# Side-chain swaps in an antibody against FN1394

The target is UPF0122 protein FN1394 from Fusobacterium nucleatum subsp. nucleatum.

Target sequence: MILDEFVEIANLLEIYSSLLSEKQKEYLEDHFENDLSLSEIAKNNNVSRQAIYDNIKRGVALLYDYEDKLKFYQMKKNIRKELVDLKEDFTKENLEKIIENLL

Starting antibody Fv, each chain numbered sequentially: VH: EVQLVQSGAEVKKPGASVKVSCKASGYTFTDYSMHWVRQAPGQGLEWIGGIDPESGAAYYRRKFQGRVTMTADTSTSTVYMELSSLRSEDTAVYYCAREAYFEEAEVTVVAYWGQGTLVTVSS VL: DVQVTQSPSSLSASVGDRVTITCRSSQSLESYDYGNNLSWYLHKPGKAPQLLIYDASNRASGVPDRFSGSGSGTDFTLTISSLQPEDFATYYCLQDPFIGYTFGQGTKVEIK

Folding the sequences together gives this model.
Amino acid sequence: MILDEFVEIANLLEIYSSLLSEKQKEYLEDHFENDLSLSEIAKNNNVSRQAIYDNIKRGVALLYDYEDKLKFYQMKKNIRKELVDLKEDFTKENLEKIIENLL
Amino acid sequence: EVQLVQSGAEVKKPGASVKVSCKASGYTFTDYSMHWVRQAPGQGLEWIGGIDPESGAAYYRRKFQGRVTMTADTSTSTVYMELSSLRSEDTAVYYCAREAYFEEAEVTVVAYWGQGTLVTVSS
Amino acid sequence: DVQVTQSPSSLSASVGDRVTITCRSSQSLESYDYGNNLSWYLHKPGKAPQLLIYDASNRASGVPDRFSGSGSGTDFTLTISSLQPEDFATYYCLQDPFIGYTFGQGTKVEIK
């Protein structure tokens, strides 16, 4: 579903937005976090809808490239899963395994 | 005139890697993203991934994640796709393809294609 | 991921026939203000794919007017009004929702 990918992009943006240019960060946040259409963003910034579309597409590519190299989102998801599983089988041994995997 | 000229055919053994090049001319290289698409015998077209040559940012279809690397060399206006851990299923014609902007409709579409590079993976 | 499904997978037709190929996307991109972002390609063995239609309905430069595209949202159609000998090929739709391009599986148009 495209909505699932939008949630993924929003999560990547939360992690990596400081690595984007200020304009690119603004456009991506407007669209993926604040639910503005490309036409609304274009009007607000006095540029064409296509200029916004191209900038957002390049920004999304950067977010996925950062995640491919750094994997912070994947690590966050893995830790969350381990903690959820720990809730179901809470032992000192299982907690120690999670701590050891973090460094 | 926009031209995309790819490197020649390759024959590889399973487990090896292949690196296919795509040299661009006739436009400002960093202005447009480049994509790689393949077609295995008897199969349809399959998008592999794309690269923004301005930033070097690349992203790939999940199926290829971990086996493909795309790079761009702005000094030679050349994009590369390297595919590792080759299998017989990777036998295909590999195309580079560039986006084009159609100003009248204000859309960006994949429109310019390289001639294709046959990669054969056989034991 | 957005899924794109073509119908039929293949067809046989004679020169002069009207041919209709459909492409169905798992999601509408119009609801996100992306336009349709759907294009159609012709592909012959040994040749690079050729853009026919972009943005659902616009003919690319040099494409004969017997090719037309229509549709919006999730349902798109390529029509060849009078099939010519050079039109026997495989046809693909393509959609781009920011997250990577997705081709339909292709429709092979054969003579008979």
């Amino acid at each position: 579903m495209i909505l699932d990918e939008f949630v993924e992009i929003a999560n990547l943006l939360e992690i990596y937005s400081s690595l984007l240019s200020e304009k690119q960060k603004e456009y991506l946040e407007d669209h993926f976090e604040n639910d503005l259409s490309l036409s609304e963003i274009a009007k607000n910034n006095n540029v064409s809808r296509q200029a916004i579309y191209d900038n957002i597409k390049r920004g999304v590519a950067l977010l996925y490239d950062y995640e491919d190299k750094l994997k912070f989102y994947q690590m966050k998801k893995n830790i969350r899963k381990e903690l959820v599983d720990l809730k179901e089988d809470f032992t000192k041994e299982n907690l120690e395994k999670i701590i050891e995997n973090l460094l | 005139e926009v031209q995309l000229v790819q490197s020649g055919a390759e024959v590889k053994k399973p487990g090896a890697s292949v690196k296919v090049s795509c040299k661009a001319s006739g436009y400002t290289f960093t202005d447009y993203s480049m994509h790689w698409v393949r077609q295995a015998p008897g199969q349809g077209l399959e998008w592999i991934g794309g690269i923004d040559p301005e930033s070097g940012a690349a992203y790939y279809r999940r199926k290829f994640q971990g086996r493909v690397t795309m790079t761009a060399d702005t000094s030679t206006s050349t994009v590369y796709m390297e595919l590792s851990s080759l299998r017989s299923e990777d036998t295909a014609v590999y195309y580079c393809a560039r986006e084009a902007y159609f100003e009248e409709a204000e859309v960006t579409v994949v429109a310019y294609w390289g001639q294709g590079t046959l990669v054969t993976v056989s034991s | 991921d957005v899924q794109v499904t073509q119908s039929p997978s293949s067809l046989s037709a004679s020169v002069g026939d009207r041919v209709t190929i459909t492409c169905r996307s798992s999601q509408s991109l119009e609801s996100y203000d992306y336009g349709n972002n759907l294009s159609w390609y012709l592909h012959k063995p040994g040749k690079a794919p050729q853009l026919l239609i972009y943005d659902a309905s616009n003919r690319a430069s040099g494409v004969p007017d017997r090719f037309s595209g229509s549709g919006s949202g999730t349902d798109f159609t390529l029509t060849i009004s009078s099939l010519q000998p050079e039109d026997f090929a495989t046809y693909y739709c393509l959609q781009d929702p920011f997250i990577g391009y997705t081709f339909g599986q292709g429709t092979k148009v054969e003579i008979k």

All structures and binding outcomes here are computed predictions, not experimental measurements.

## 1. Heavy 101 and light 98

What follows from swapping Y to T at heavy position 101 and F to Y at light position 98?

Predicted binding is about the same, so the starting design remains the template, the best design so far. Heavy T101 keeps the contact with target Q50. Light Y98 still meets target Y53, I56 and K57, and adds F6, F32 and a hydrogen bond to H31, without net benefit.

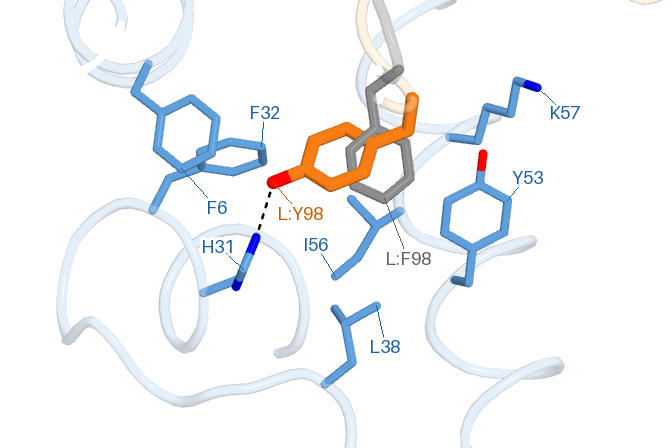
F to Y at light position 98 (old side chain gray, new orange), with target residues including H31, F32 and Y53 in blue. In every panel, a dashed line is a polar contact in that particular model; only those that persist from model to model count as bonds in the text.

## 2. Light 34 and 98

How does Y to H at light position 34 fare alongside F to D at light position 98?

The pair ranks far worse and is dropped. In the template, light Y34 meets target F6, H31 and L38, while light F98 lies against Y53, I56 and K57. The variant cannot be placed reliably, so lost packing and a buried charge are only possible explanations.

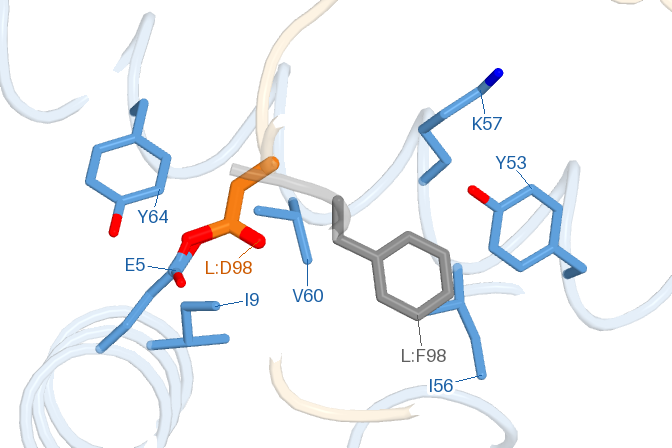
F to D at light position 98, with target Y53, I56, K57 and V60.

## 3. Heavy 55 and light 98

What about S to T at heavy position 55 with F to L at light position 98?

Predicted binding is stronger, and both swaps enter the template. Heavy T55 only grazes target R58 and L62. Light L98 retains the phenylalanine's partners, adding target F32 and a backbone hydrogen bond to Y53. Leucine may fit this largely hydrophobic patch better, though neither swap is tested alone.

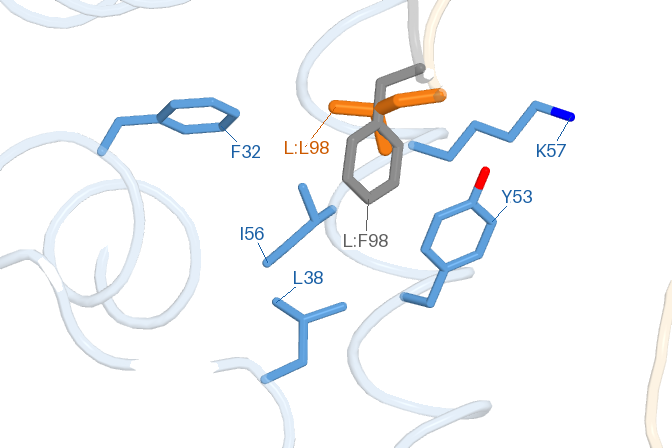
F to L at light position 98, with target F32, Y53, I56 and K57.

## 4. Heavy 52

What does D to R at heavy position 52 do?

The modelled interface deteriorates sharply, so aspartate stays. Its salt bridge to target R58 gives way to two positive charges side by side, which probably repel. Heavy E54 also loses its bridge to that arginine.

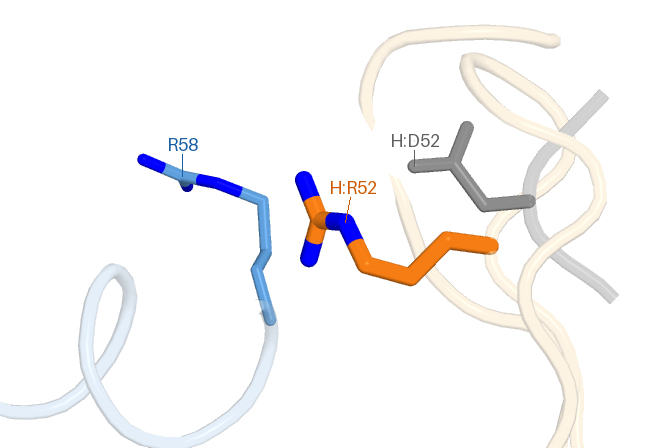
D to R at heavy position 52, beside target R58.

## 5. Heavy 33

How does the design respond to S to F at heavy position 33?

It is predicted to bind more tightly and becomes the template. Serine has no steady partner, whereas phenylalanine rests against target K57, R58 and A61. The ring plausibly covers the alanine and the hydrocarbon stems of the two basic residues on this helix.

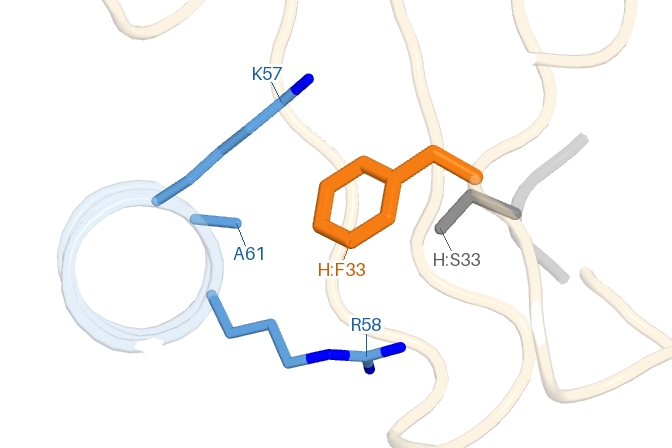
S to F at heavy position 33, with target K57, R58 and A61.

## 6. Heavy 55 and light 96

What happens with T to S at heavy position 55 plus D to E at light position 96?

The ranking hardly moves, and the template stands. Serine loosens the contact with target L62, while glutamate preserves the salt bridge to target K57. This hints that light L98 matters more than heavy T55 in step 3.

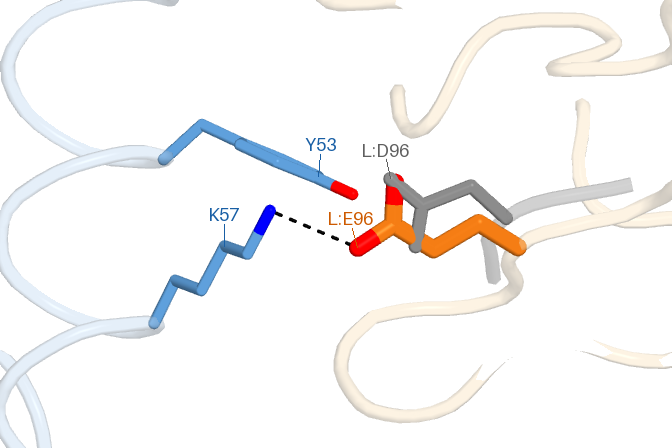
D to E at light position 96, with target Y53 and K57.

## 7. Light 32

What comes of Y to F at light position 32?

Predicted binding holds level, and tyrosine stays. The ring still touches target F6 while trading M1 for I2, so its hydroxyl appears dispensable.

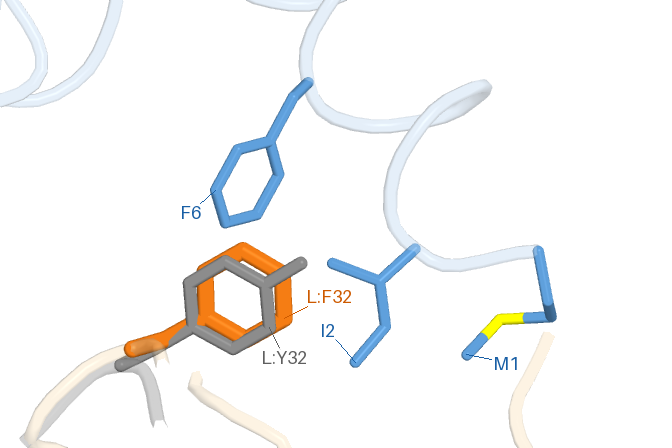
Y to F at light position 32, with target M1, I2 and F6.

## 8. Light 100

How does G to F at light position 100 fare?

The modelled interface improves, and the swap joins the template. Glycine makes no lasting contact, but phenylalanine reaches from this CDR-L3 position to target E5 and Y64. Covering more of these helices probably helps, and neighbouring light Y101 also regains a hydrogen bond to target K57.

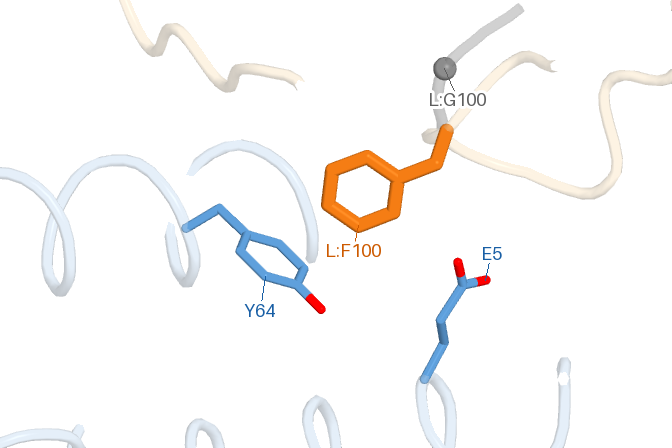
G to F at light position 100, with target E5 and Y64.

## 9. Heavy 33 and 55

What results from F to Q at heavy position 33 with T to Y at heavy position 55?

The pair ranks about the same and is not kept. Glutamine only brushes target K57, R58 and A61, while heavy Y55 adds R58 to the existing L62 contact. One ring may compensate for losing the other.

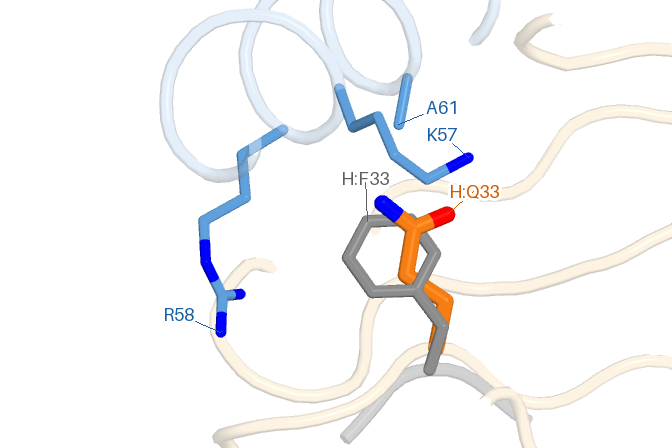
F to Q at heavy position 33, with target K57, R58 and A61.

## 10. Light 37

What is the effect of N to W at light position 37?

Expected binding is similar, leaving the template unchanged. Tryptophan leans on target Y53, which asparagine scarcely reaches, but losses elsewhere may offset this, including the bridge from heavy E54 to target R58.

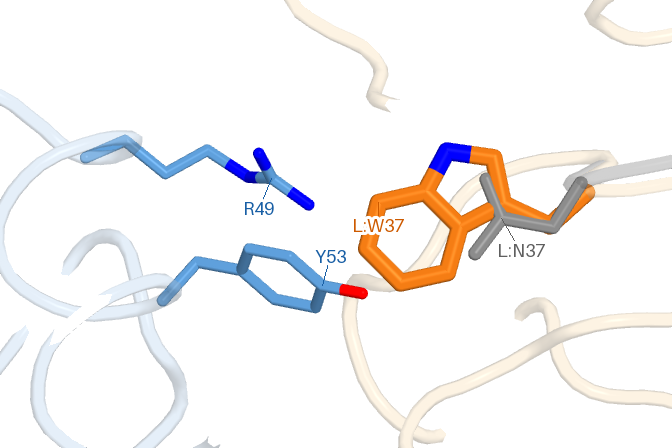
N to W at light position 37, with target R49 and Y53.

## 11. Light 36

Where does N to D at light position 36 leave the design?

It ranks roughly level, and asparagine stays. Neither residue steadily touches the target, so the added charge probably has little to act on.

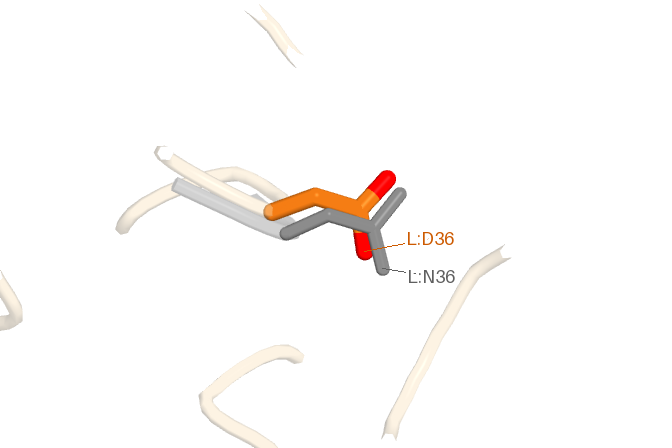
N to D at light position 36, with no target residue near enough to draw.

## 12. Heavy 58 and light 33

What about A to S at heavy position 58 with D to Q at light position 33?

Predicted binding changes little, and neither swap is kept. Glutamine gives up the hydrogen bonds to target S39 and touches S37. Backbone hydrogen bonds from heavy 58 to target D65 and light 33 to target R49 survive, which may explain the tolerance.

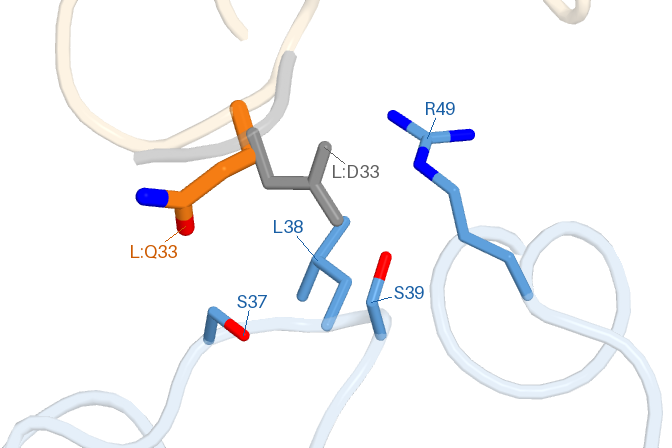
D to Q at light position 33, with target S37, S39 and R49.

## 13. Light 97

How does P to V at light position 97 compare?

The modelled interface is about as good, so proline remains. Proline skims target Y53, whereas valine settles against F6. Lost heavy-chain contacts with target R58 may cancel any benefit.

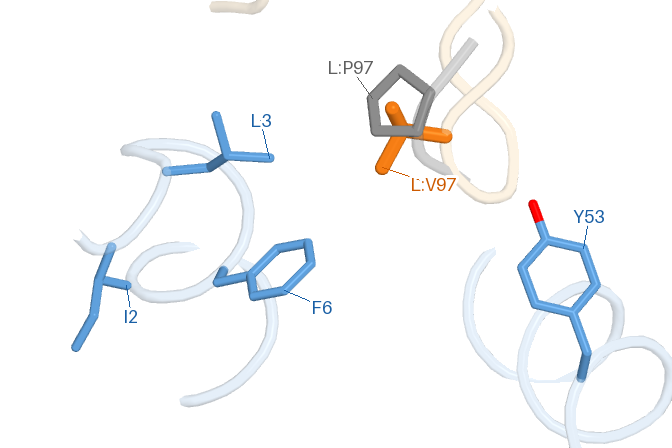
P to V at light position 97, with target I2, L3, F6 and Y53.

## 14. Heavy 57

What follows from A to I at heavy position 57?

The variant is expected to be a much weaker binder and is set aside. Isoleucine touches target A61, L62 and D65 just as alanine does, but heavy A58 loses its backbone hydrogen bond to D65. The branched side chain may push CDR-H2 off its seat on the helix.

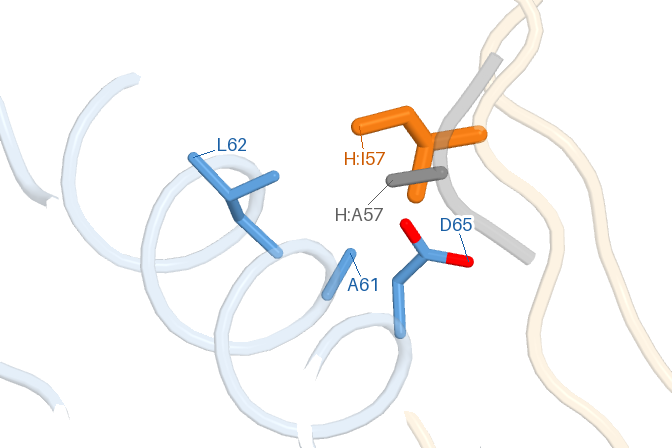
A to I at heavy position 57, with target A61, L62 and D65.

## 15. Heavy 99 and light 97

What happens when E to Q at heavy position 99 accompanies P to Y at light position 97?

Predicted binding is comparable, and the template stands. Glutamine forfeits the salt bridge to target K57, while tyrosine replaces a glancing contact with target Y53 by packing against L3 and F6. That packing, or new hydrogen bonds from heavy T108 to target Y53 and K57, may compensate.

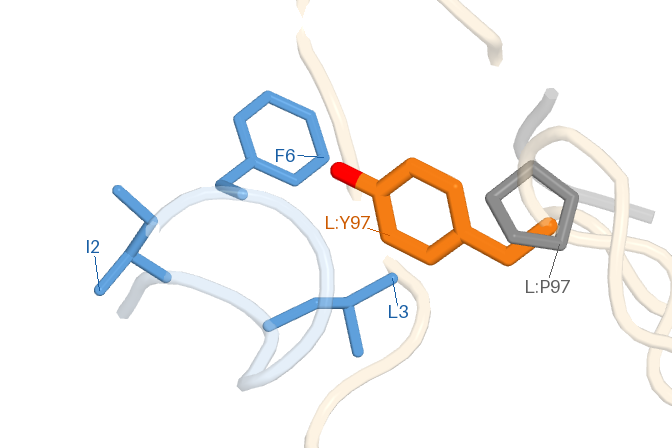
P to Y at light position 97, with target I2, L3 and F6.

## 16. Heavy 52

What does D to Y at heavy position 52 do?

The ranking is essentially unchanged, and aspartate stays. Tyrosine still lies against target R58, with a hydrogen bond replacing the salt bridge. Together with step 4, this suggests the position needs a compatible partner for arginine, though not necessarily an acid.

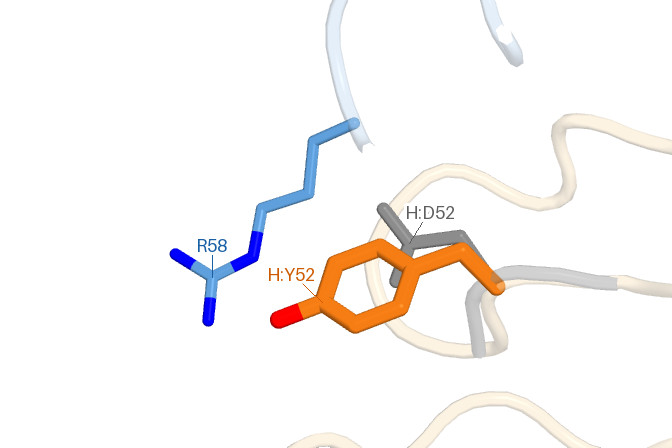
D to Y at heavy position 52, beside target R58.

## 17. Heavy 57

How does the design respond to A to W at heavy position 57?

It is predicted to bind far more weakly, so alanine remains. Tryptophan keeps target L62 but trades A61 and D65 for R58, against which heavy D52 and E54 no longer pack. As with isoleucine, crowding is the likely cause.

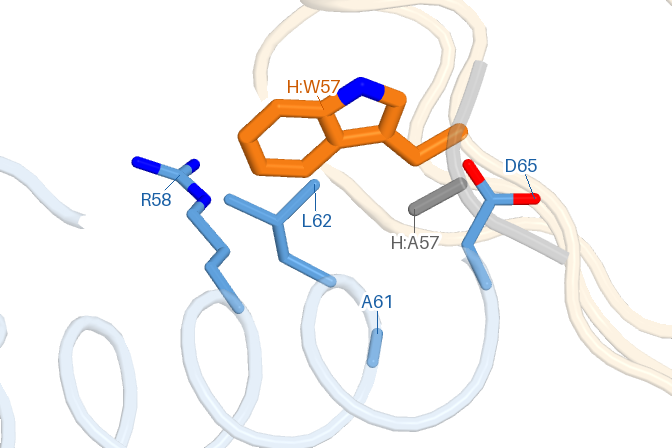
A to W at heavy position 57, with target R58, A61, L62 and D65.

## 18. Heavy 58 and light 34

What comes of A to F at heavy position 58 with Y to L at light position 34?

Predicted binding is weaker, and both swaps are dropped. Heavy F58 keeps the backbone hydrogen bond to target D65. Light L34 loses the tyrosine's close fit against target F6, H31 and L38, along with its hydrogen bond to H31. That loss seems the likelier cause, though it is not isolated.

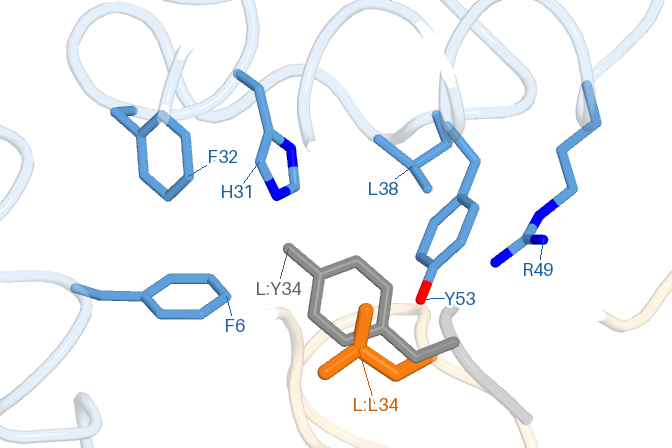
Y to L at light position 34, with target F6, H31, L38 and Y53.

## The best design and what the target wants

The overall best is the template from step 8, which ranks far better than the start. It carries heavy F33 and T55 with light L98 and F100.

Final sequence: VH: EVQLVQSGAEVKKPGASVKVSCKASGYTFTDYFMHWVRQAPGQGLEWIGGIDPETGAAYYRRKFQGRVTMTADTSTSTVYMELSSLRSEDTAVYYCAREAYFEEAEVTVVAYWGQGTLVTVSS VL: DVQVTQSPSSLSASVGDRVTITCRSSQSLESYDYGNNLSWYLHKPGKAPQLLIYDASNRASGVPDRFSGSGSGTDFTLTISSLQPEDFATYYCLQDPLIFYTFGQGTKVEIK

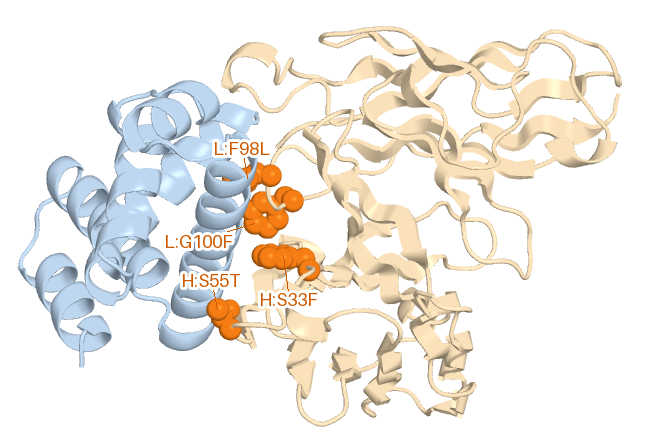
The final complex, with the target pale blue, the binder pale orange and side chains that differ from the start as orange spheres.

The predictions favor hydrophobic cover along the target's helical stretch from Y53 to Y64: leucine at light 98, phenylalanine at light 100 and phenylalanine at heavy 33, for which a ring at heavy 55 may substitute. They also favor keeping tyrosine at light 34 against target F6, H31 and L38, and a small residue at heavy 57, where the neighbouring backbone bonds to target D65.

Acids at heavy 52 and 54 pair with target R58, and one at heavy 99 pairs with target K57, although individual salt bridges appear replaceable. Extra contacts at light 37 or 97 bring no clear predicted gain.

The predictions argue most clearly against positive charge at heavy 52 and bulk at heavy 57. On the less direct evidence of paired swaps, they also disfavor aspartate at light 98 and histidine or leucine at light 34.